User: What surface does the binder cover on this target, a helix-turn-helix conjugative transposon-like domain-containing protein from Paenibacillaceae?

The target: MEAQNDPRVVPDDEFLTLLHRAKQNDPEAVLQLIELYKGDILRVSKYIHSPAEDAVSDIILEFLELIKEQEDQDK

The starting antibody Fv: VH: EVQLVESGGGVVQPGGSLRLSCAASGFTFIAAEMSWIRQAPGKGLEWVSGINVIVNFTYYRDSVKGRFTISRDNSRKTLYLQMNSLRAEDTAVYYCARRPGGGQPISRIDYWGQGTTVTVSS VL: DIVMTQTPLSLPVTPGEPASISCRSNQDFSDDDEDPTLEWYLQKPGQSPRLLIYKVSNRASGVPDRFSGSGAGTDFTLRISRVEAEDVGVYYCMQNEYILFTFGQGTKVDIK

Predicted complex (target, then binder):
């Protein structure tokens, strides 16, 4: 059955594949994850009291570190 | 199928505490931003708190800041709201709400639980 | 704080006729480079809310095409081209442009 979410939402198995590739430092997978979360990253950056470019860079680094730490979690 | 099931509501005296839980299934929990939204009897919807996909960033409406703590347990796929120093105005149905991570637009709440009722009797 | 104001607060409707609900913000959202994150929700009697419209004008999955959204800046509108009996309930707009979400007061749509 097709997912009933907005069609721009990535299916879980596809998302998990991206996570595994990003853990292996596949640059294409890393860029796809950043693109998927670009809106979240930008929204959070508005709450950080520093220049926007620095805030976005810091959030991306934290996000990628969190994603790599979550590889051991099932589903 | 995405499911969100709230529990932990009840009747409590002013100044008391409750912990709400929201069990999540049917989606990748760590990829989603989660929120608590409440509705007082006969009133409209009011956002209470959120926790985004970046797990160390939590948000609160001013009236609950310092009293409520949102948290998530990714291994149990569960969202929590610890409510302390409860007041009569906190009486409401509390909904667990999901915003899917990794999609555009980032802002939509596409699934809501059925709610759990908190009553703070004076 | 961003305040969202809905009008009318009560909207009696006749099935088959059009209806519209206005949502106004005290914050001008037109300064962003992207469409504002302005959403509409319906709470039918005895049910949890559900998403109808996101990012001003996009219908959520499973929402009939009689529902449409429009607007810019501070003024946004939800339109129902032909109201059906199943459309009764309370409609809420919500802004999510900033991380602290705020809802309008709600518009109760009811059959005359």
């Amino acid at each position: 059955m097709e997912a009933q979410n907005d069609p721009r939402v990535v299916p879980d198995d596809e998302f998990l594949t991206l996570l595994h590739r990003a853990k292996q430092n596949d640059p294409e997978a890393v860029l796809q994850l950043i693109e998927l979360y670009k809106g979240d990253i930008l929204r959070v950056s508005k709450y950080i009291h520093s220049p926007a470019e620095d805030a976005v860079s810091d959030i991306i680094l934290e996000f990628l570190e969190l994603i790599k730490e979550q590889e051991d979690q099932d589903k | 199928e995405v499911q969100l099931v709230e529990s932990g509501g009840g009747v409590v005296q002013p100044g008391g505490s409750l912990r709400l839980s929201c069990a999540a299934s049917g989606f990748t929990f760590i990829a989603a931003e989660m929120s608590w939204i409440r509705q007082a009897p006969g009133k409209g919807l009011e956002w209470v708190s959120g926790i985004n996909v970046i797990v160390n960033f939590t948000y609160y409406r001013d009236s609950v800041k310092g009293r409520f703590t949102i948290s998530r347990d990714n291994s149990r796929k569960t969202l929590y709201l610890q409510m302390n120093s409860l007041r009569a105005e906190d009486t409401a149905v509390y909904y667990c709400a999901r915003r899917p991570g990794g999609g555009q637009p980032i802002s939509r709440i596409d699934y809501w639980g059925q709610g759990t009722t908190v009553t703070v009797s004076s | 704080d961003i305040v969202m104001t809905q009008t009318p607060l009560s909207l009696p409707v006749t099935p088959g006729e059009p209806a519209s609900i206005s949502c106004r913000s005290n914050q001008d959202f037109s300064d962003d480079d992207e469409d504002p994150t302005l959403e509409w929700y319906l709470q039918k009697p005895g049910q949890s809310p559900r998403l109808l419209i996101y990012k001003v004008s996009n219908r959520a999955s499973g929402v009939p095409d009689r529902f449409s959204g429009s607007g810019a800046g501070t003024d946004f509108t939800l339109r129902i081209s032909r109201v059906e009996a199943e459309d009764v309930g309370v409609y809420y707009c919500m802004q999510n442009e900033y991380i602290l979400f705020t809802f309008g007061q709600g518009t109760k749509v009811d059959i005359k």

Expert: A largely helical surface, mixing hydrophobic and charged side chains, plus loops near both ends of the chain. All structures and binding effects here are computed, not measured. Numbering is sequential along each chain. The starting design, our first baseline, has no reliable pose.

User: What about lysine in place of both heavy-chain Ile54 and Arg99?

Expert: Predicted affinity is lower. Neither version docks convincingly, so contacts cannot explain why.

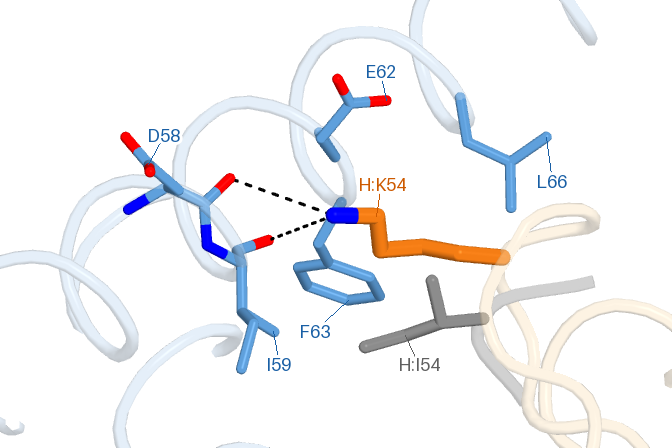
Lysine in place of heavy-chain Ile54 near target Ile59, Glu62 and Phe63, with the old side chain gray, the new orange and target residues blue. Dashes in these pictures mark polar contacts in a single prediction; a bond that most other predictions lack is treated as absent in the text.

User: Isoleucine in place of heavy-chain Phe57, and proline in place of light-chain Leu100?

Expert: This step is predicted to be neutral. The pose remains uncertain, and the baseline stays.

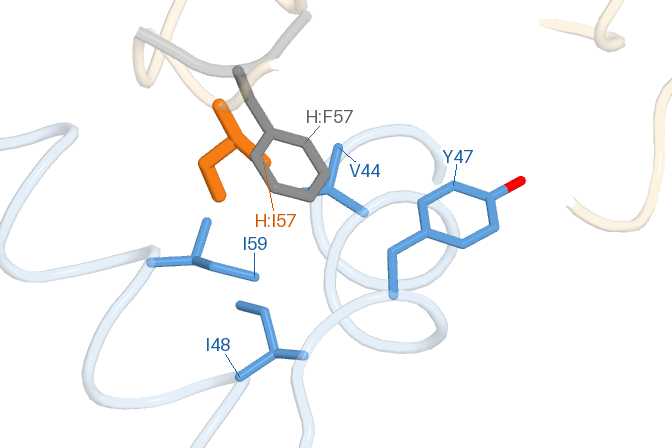
Isoleucine in place of heavy-chain Phe57, with target Val44 and Tyr47.

User: In CDR-H1, isoleucine in place of heavy-chain Thr28 and phenylalanine in place of Ile30?

Expert: The pair is predicted to improve binding and becomes the baseline. A credible pose appears: heavy-chain Ile28 rests against target Asp12, Phe15 and Leu16, and heavy-chain Phe30 against target Leu19 and Gln70. Covering that hydrophobic patch probably anchors the loop.

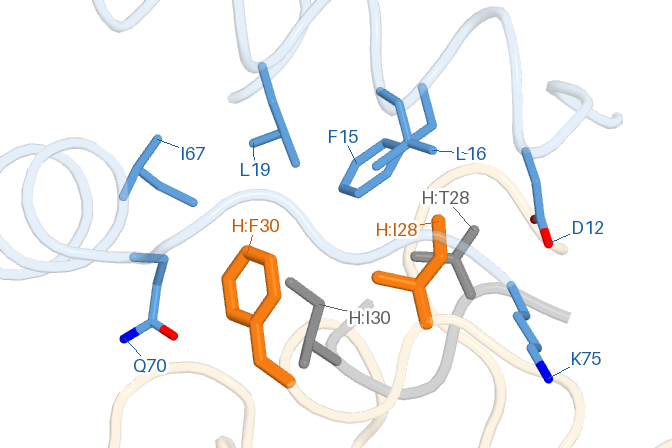
Heavy-chain Ile28 and Phe30, with target Phe15, Leu16 and Leu19.

User: Leucine in place of heavy-chain Ile28, tyrosine in place of Phe30 and lysine in place of Glu33, plus glutamate in place of light-chain Asp35?

Expert: These come out behind in the prediction, with no dependable pose. Both new anchors change, and heavy-chain Glu33, though close to like-charged target Asp40, had a salt bridge to target Arg43. Any of these changes could matter.

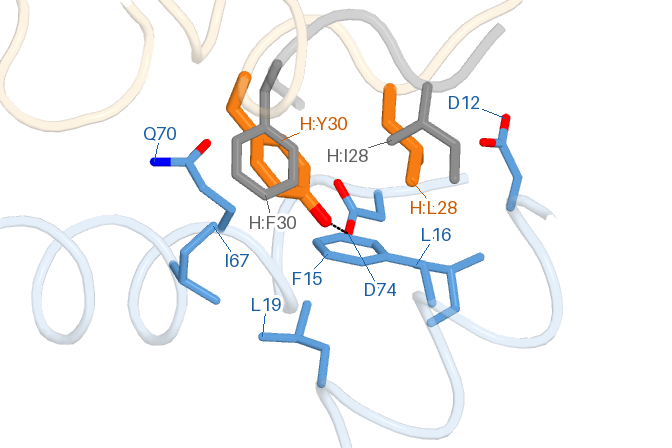
Heavy-chain Leu28 and Tyr30, with target Phe15, Leu16 and Leu19.

User: Leucine in place of both heavy-chain Asn52 and Val55, and tyrosine in place of light-chain Asp32?

Expert: Predicted affinity is higher, and all three are kept. In CDR-H2, heavy-chain Val55 only grazed target Leu66, whereas the longer leucine packs against target Ile59 and Glu62, plausibly supplying the gain. Heavy-chain Phe57 also gains target Tyr47. Heavy-chain Leu52 makes little contact, and light-chain Tyr32 nothing lasting.

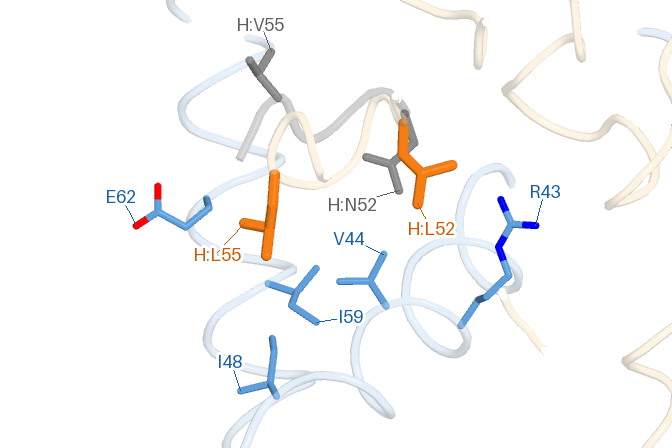
Heavy-chain Leu52 and Leu55, with target Val44, Ile59 and Glu62.

User: Threonine in place of heavy-chain Phe30, and isoleucine in place of both Phe57 and Gly102?

Expert: This is predicted to impair binding severely, and the pose becomes unreliable. Two rings disappear, probably taking their packing with them: heavy-chain Phe30 lay on target Leu19, Gln70 and Gln73, and heavy-chain Phe57 on target Val44 and Tyr47.

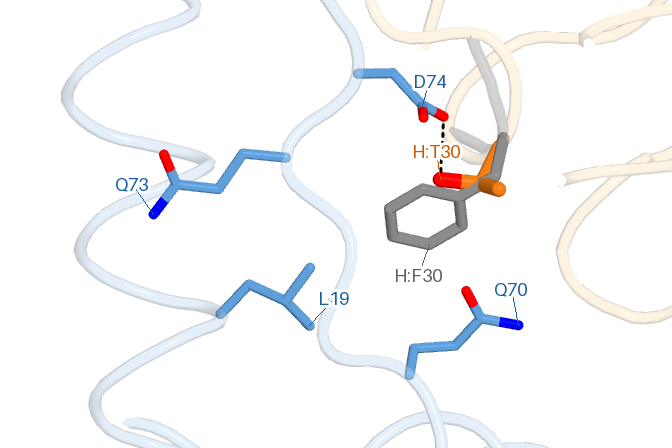
Threonine in place of heavy-chain Phe30, with target Leu19 and Gln70.

User: Asparagine in place of heavy-chain Phe30, and phenylalanine in place of light-chain Ile99?

Expert: The pair falls far behind in the prediction, again without a clear pose. Polar asparagine seems a poor partner for target Leu19, though the bulkier light-chain residue may also disturb packing on target Arg43 and Tyr47.

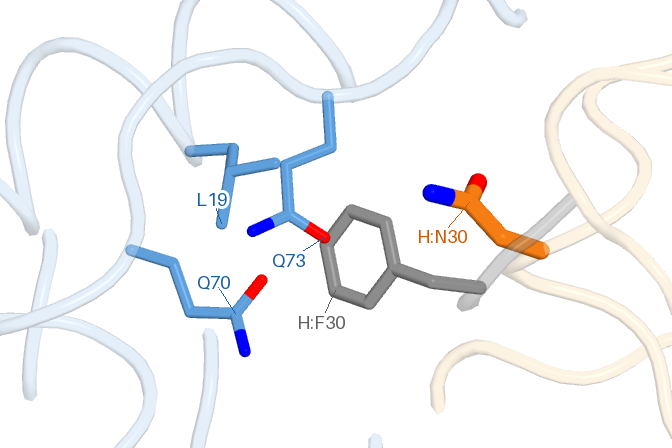
Asparagine in place of heavy-chain Phe30, with target Leu19 and Gln70.

User: Valine in place of heavy-chain Phe30, glutamate in place of heavy-chain Leu55, and aspartate in place of light-chain Tyr54?

Expert: Predicted affinity is much lower, and no trustworthy pose remains. Besides losing the ring, the binder puts acids where it touched acids: heavy-chain Leu55 met target Glu62, and light-chain Tyr54 met target Asp6. Repulsion may contribute.

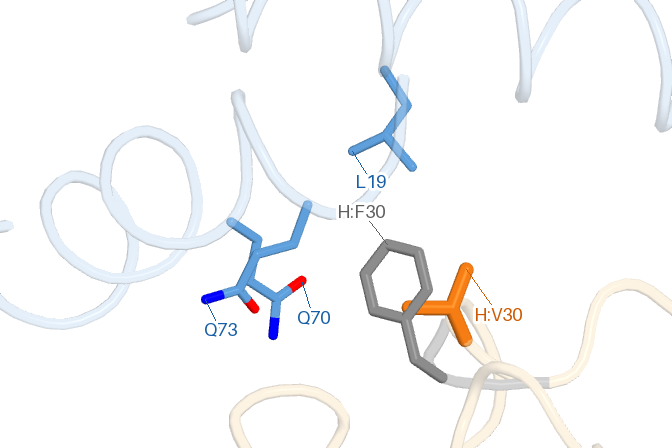
Valine in place of heavy-chain Phe30, with target Leu19 and Gln70.

User: Threonine in place of heavy-chain Ile28, tryptophan in place of Leu52, and tyrosine in place of both Phe57 and Arg99?

Expert: The step is predicted to be deleterious. Heavy-chain Trp52 gains packing on target Asp40 and Arg43, and heavy-chain Tyr57 keeps its partners. But the pose shifts, two backbone hydrogen bonds go, and heavy-chain Thr28 merely brushes target Phe15 and Leu16, suggesting that patch prefers a more hydrophobic partner.

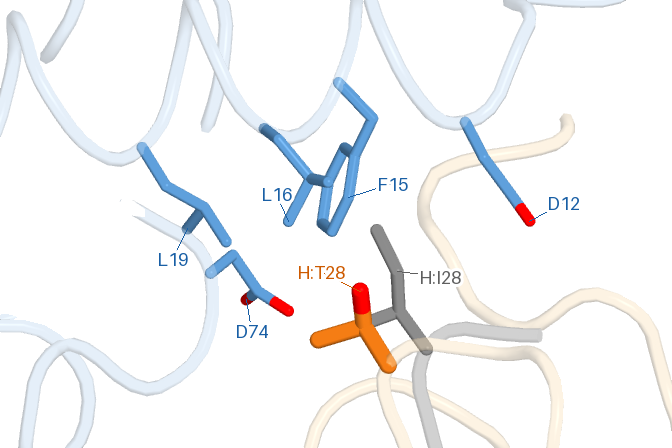
Threonine in place of heavy-chain Ile28, with target Phe15 and Leu16.

User: Tyrosine in place of heavy-chain Phe27, arginine in place of Ile28, and valine in place of Phe30?

Expert: Together they are predicted to impair binding. Heavy-chain Arg28 forms a salt bridge with target Asp12 but loses target Leu16, and heavy-chain Val30 hardly reaches target Leu19. As the pose moves, heavy-chain Ile54 leaves target Asp40 and Ile41. The salt bridge apparently cannot repay the lost packing.

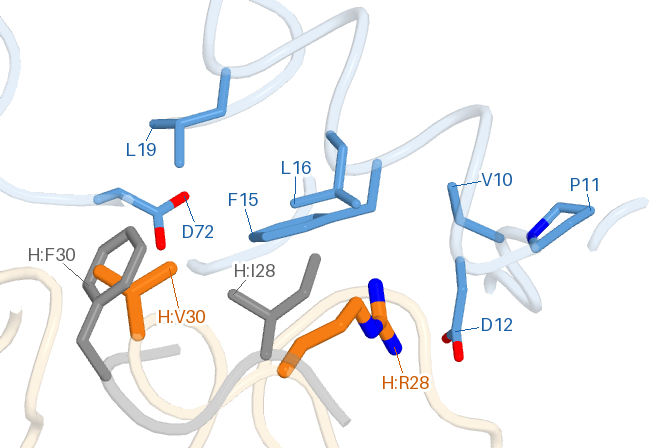
Heavy-chain Arg28 and Val30, with target Asp12, Phe15 and Leu19.

User: Phenylalanine in place of heavy-chain Leu52, leucine in place of Val53, and asparagine in place of Phe57?

Expert: Predicted affinity is lower. Heavy-chain Leu53 extends from target Tyr37 to Phe63 and Leu66, but heavy-chain Phe52 and Asn57 hold no stable contact. Uncovering target Val44 and Tyr47 is a likely cost, as is losing heavy-chain Ala31's backbone hydrogen bond to target Tyr37.

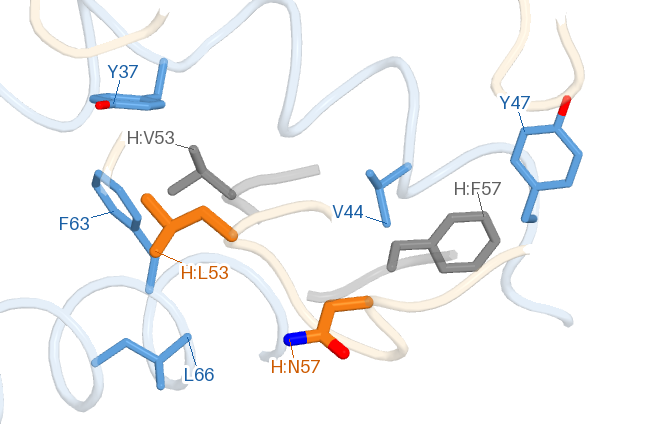
Heavy-chain Leu53 and Asn57, with target Tyr37, Val44 and Tyr47.

User: Leucine in place of heavy-chain Ile54, lysine in place of heavy-chain Arg99, and methionine in place of light-chain Ile99?

Expert: Predicted binding is about unchanged, so the baseline stays. Heavy-chain Leu54 keeps target Tyr37 and Phe63 but drops Asp40, Ile41 and Val44. Light-chain Met99 picks up target Val44, perhaps compensating. Heavy-chain Lys99 still sets a positive charge beside target Arg43.

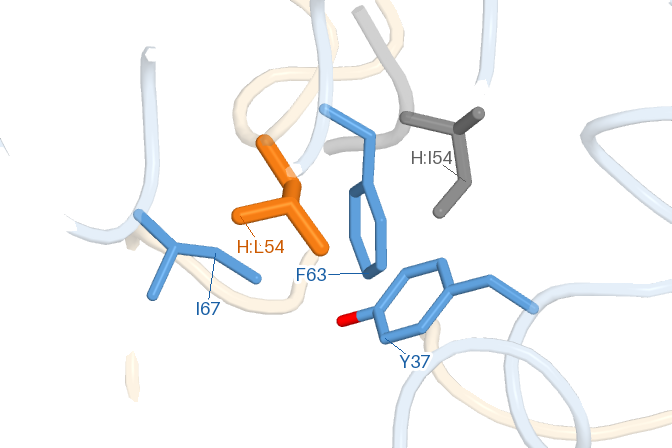
Leucine in place of heavy-chain Ile54, with target Tyr37 and Phe63.

User: In CDR-H3, phenylalanine in place of heavy-chain Pro100 and threonine in place of Gly103, plus leucine in place of light-chain Ile99?

Expert: This comes out ahead in the prediction and becomes the baseline. Heavy-chain Gly103 offered a backbone hydrogen bond to target Leu36; threonine instead packs on target Val10, Pro11 and Asp12 and hydrogen-bonds to Asp12, a plausible source of the gain. Heavy-chain Phe100 just skims target Asp40, while light-chain Leu99 retains its partners.

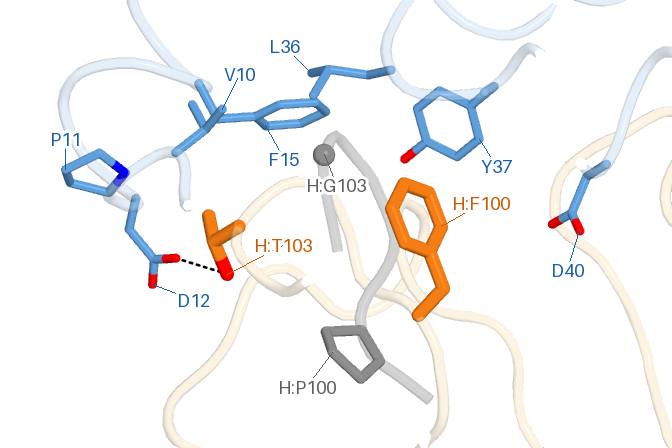
Heavy-chain Phe100 and Thr103, with target Val10, Asp12 and Asp40.

User: Histidine in place of heavy-chain Ala32, asparagine in place of Glu33, valine in place of Ile54, and isoleucine in place of Gly101?

Expert: The set is predicted to be beneficial and is carried forward. Heavy-chain Asn33 hydrogen-bonds to target Asp40, likely relieving glutamate's repulsion. Heavy-chain Val54 keeps isoleucine's contacts, and heavy-chain His32 finds no steady partner. The pose shifts, with heavy-chain Ile101 and Phe30 both reaching target Phe15. No single mutation can take the credit.

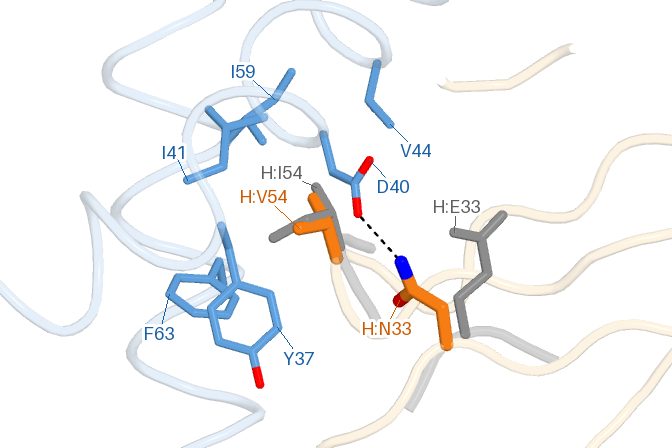
Heavy-chain Asn33 and Val54, with target Tyr37, Asp40 and Phe63.

User: Isoleucine in place of heavy-chain Phe30, asparagine in place of Leu52, alanine in place of Leu55, and glycine in place of Thr103?

Expert: Predicted affinity is far lower, probably because smaller side chains cover less surface. Heavy-chain Phe30 spanned target Phe15, Leu19, Ile67 and Gln70 through Asp72; isoleucine keeps only Gln70. Heavy-chain Ala55 loses target Ile59 and Phe63, and heavy-chain Asn52 loosens from target Asp40. Heavy-chain Gly103 regains its backbone bond to target Leu36, but not enough to compensate.

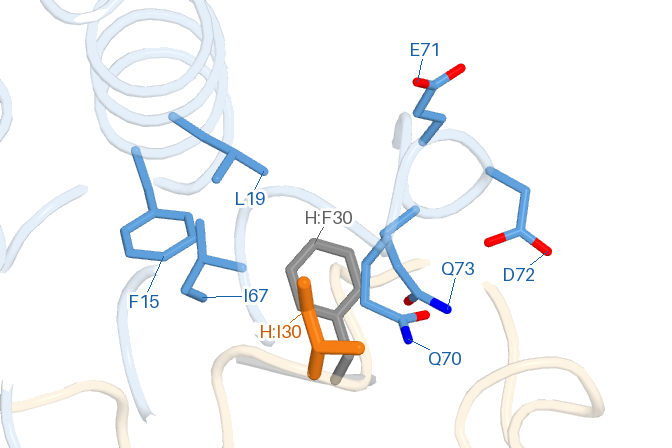
Isoleucine in place of heavy-chain Phe30, with target Phe15, Leu19 and Gln70.

User: Which design is best overall?

Expert: The baseline that introduced heavy-chain Asn33 and Ile101. It has a confidently modelled interface and far higher predicted affinity than the start.

Its sequence: VH: EVQLVESGGGVVQPGGSLRLSCAASGFIFFAHNMSWIRQAPGKGLEWVSGILVVLNFTYYRDSVKGRFTISRDNSRKTLYLQMNSLRAEDTAVYYCARRFIGTQPISRIDYWGQGTTVTVSS VL: DIVMTQTPLSLPVTPGEPASISCRSNQDFSDYDEDPTLEWYLQKPGQSPRLLIYKVSNRASGVPDRFSGSGAGTDFTLRISRVEAEDVGVYYCMQNEYLLFTFGQGTKVDIK

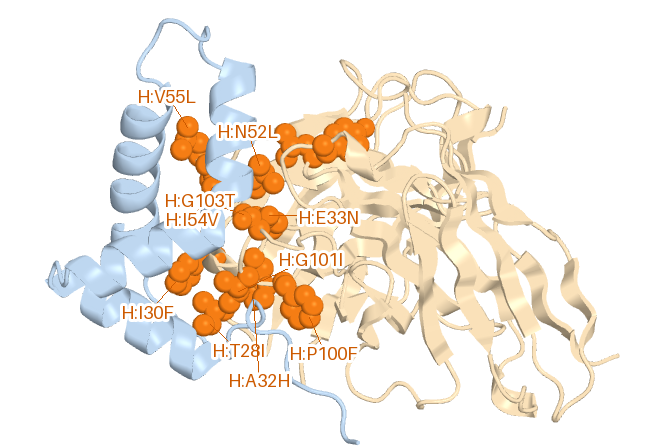
The final complex, with the target pale blue, the binder pale orange and side chains that differ from the start as orange spheres.

User: What does this target want from a binder?

Expert: The predictions favor covering two hydrophobic patches, mainly with the heavy chain. Target Phe15, Leu16 and Leu19 take branched aliphatic side chains at heavy-chain 28 and 101 and phenylalanine at 30. The patch spanning target Tyr37, Val44, Tyr47, Ile59 and Phe63 takes aliphatic residues at heavy-chain 53 to 55 and a ring at 57.

Around these, the predictions favor a neutral hydrogen-bond donor at heavy-chain 33 for target Asp40, with salt bridges from heavy-chain Lys77 and Arg108 to target Asp72 and Asp6, respectively. Avoid shrinking the hydrophobic anchors, making them polar, or placing acids beside the target's acids. Because mutations come in groups, each individual preference remains an inference.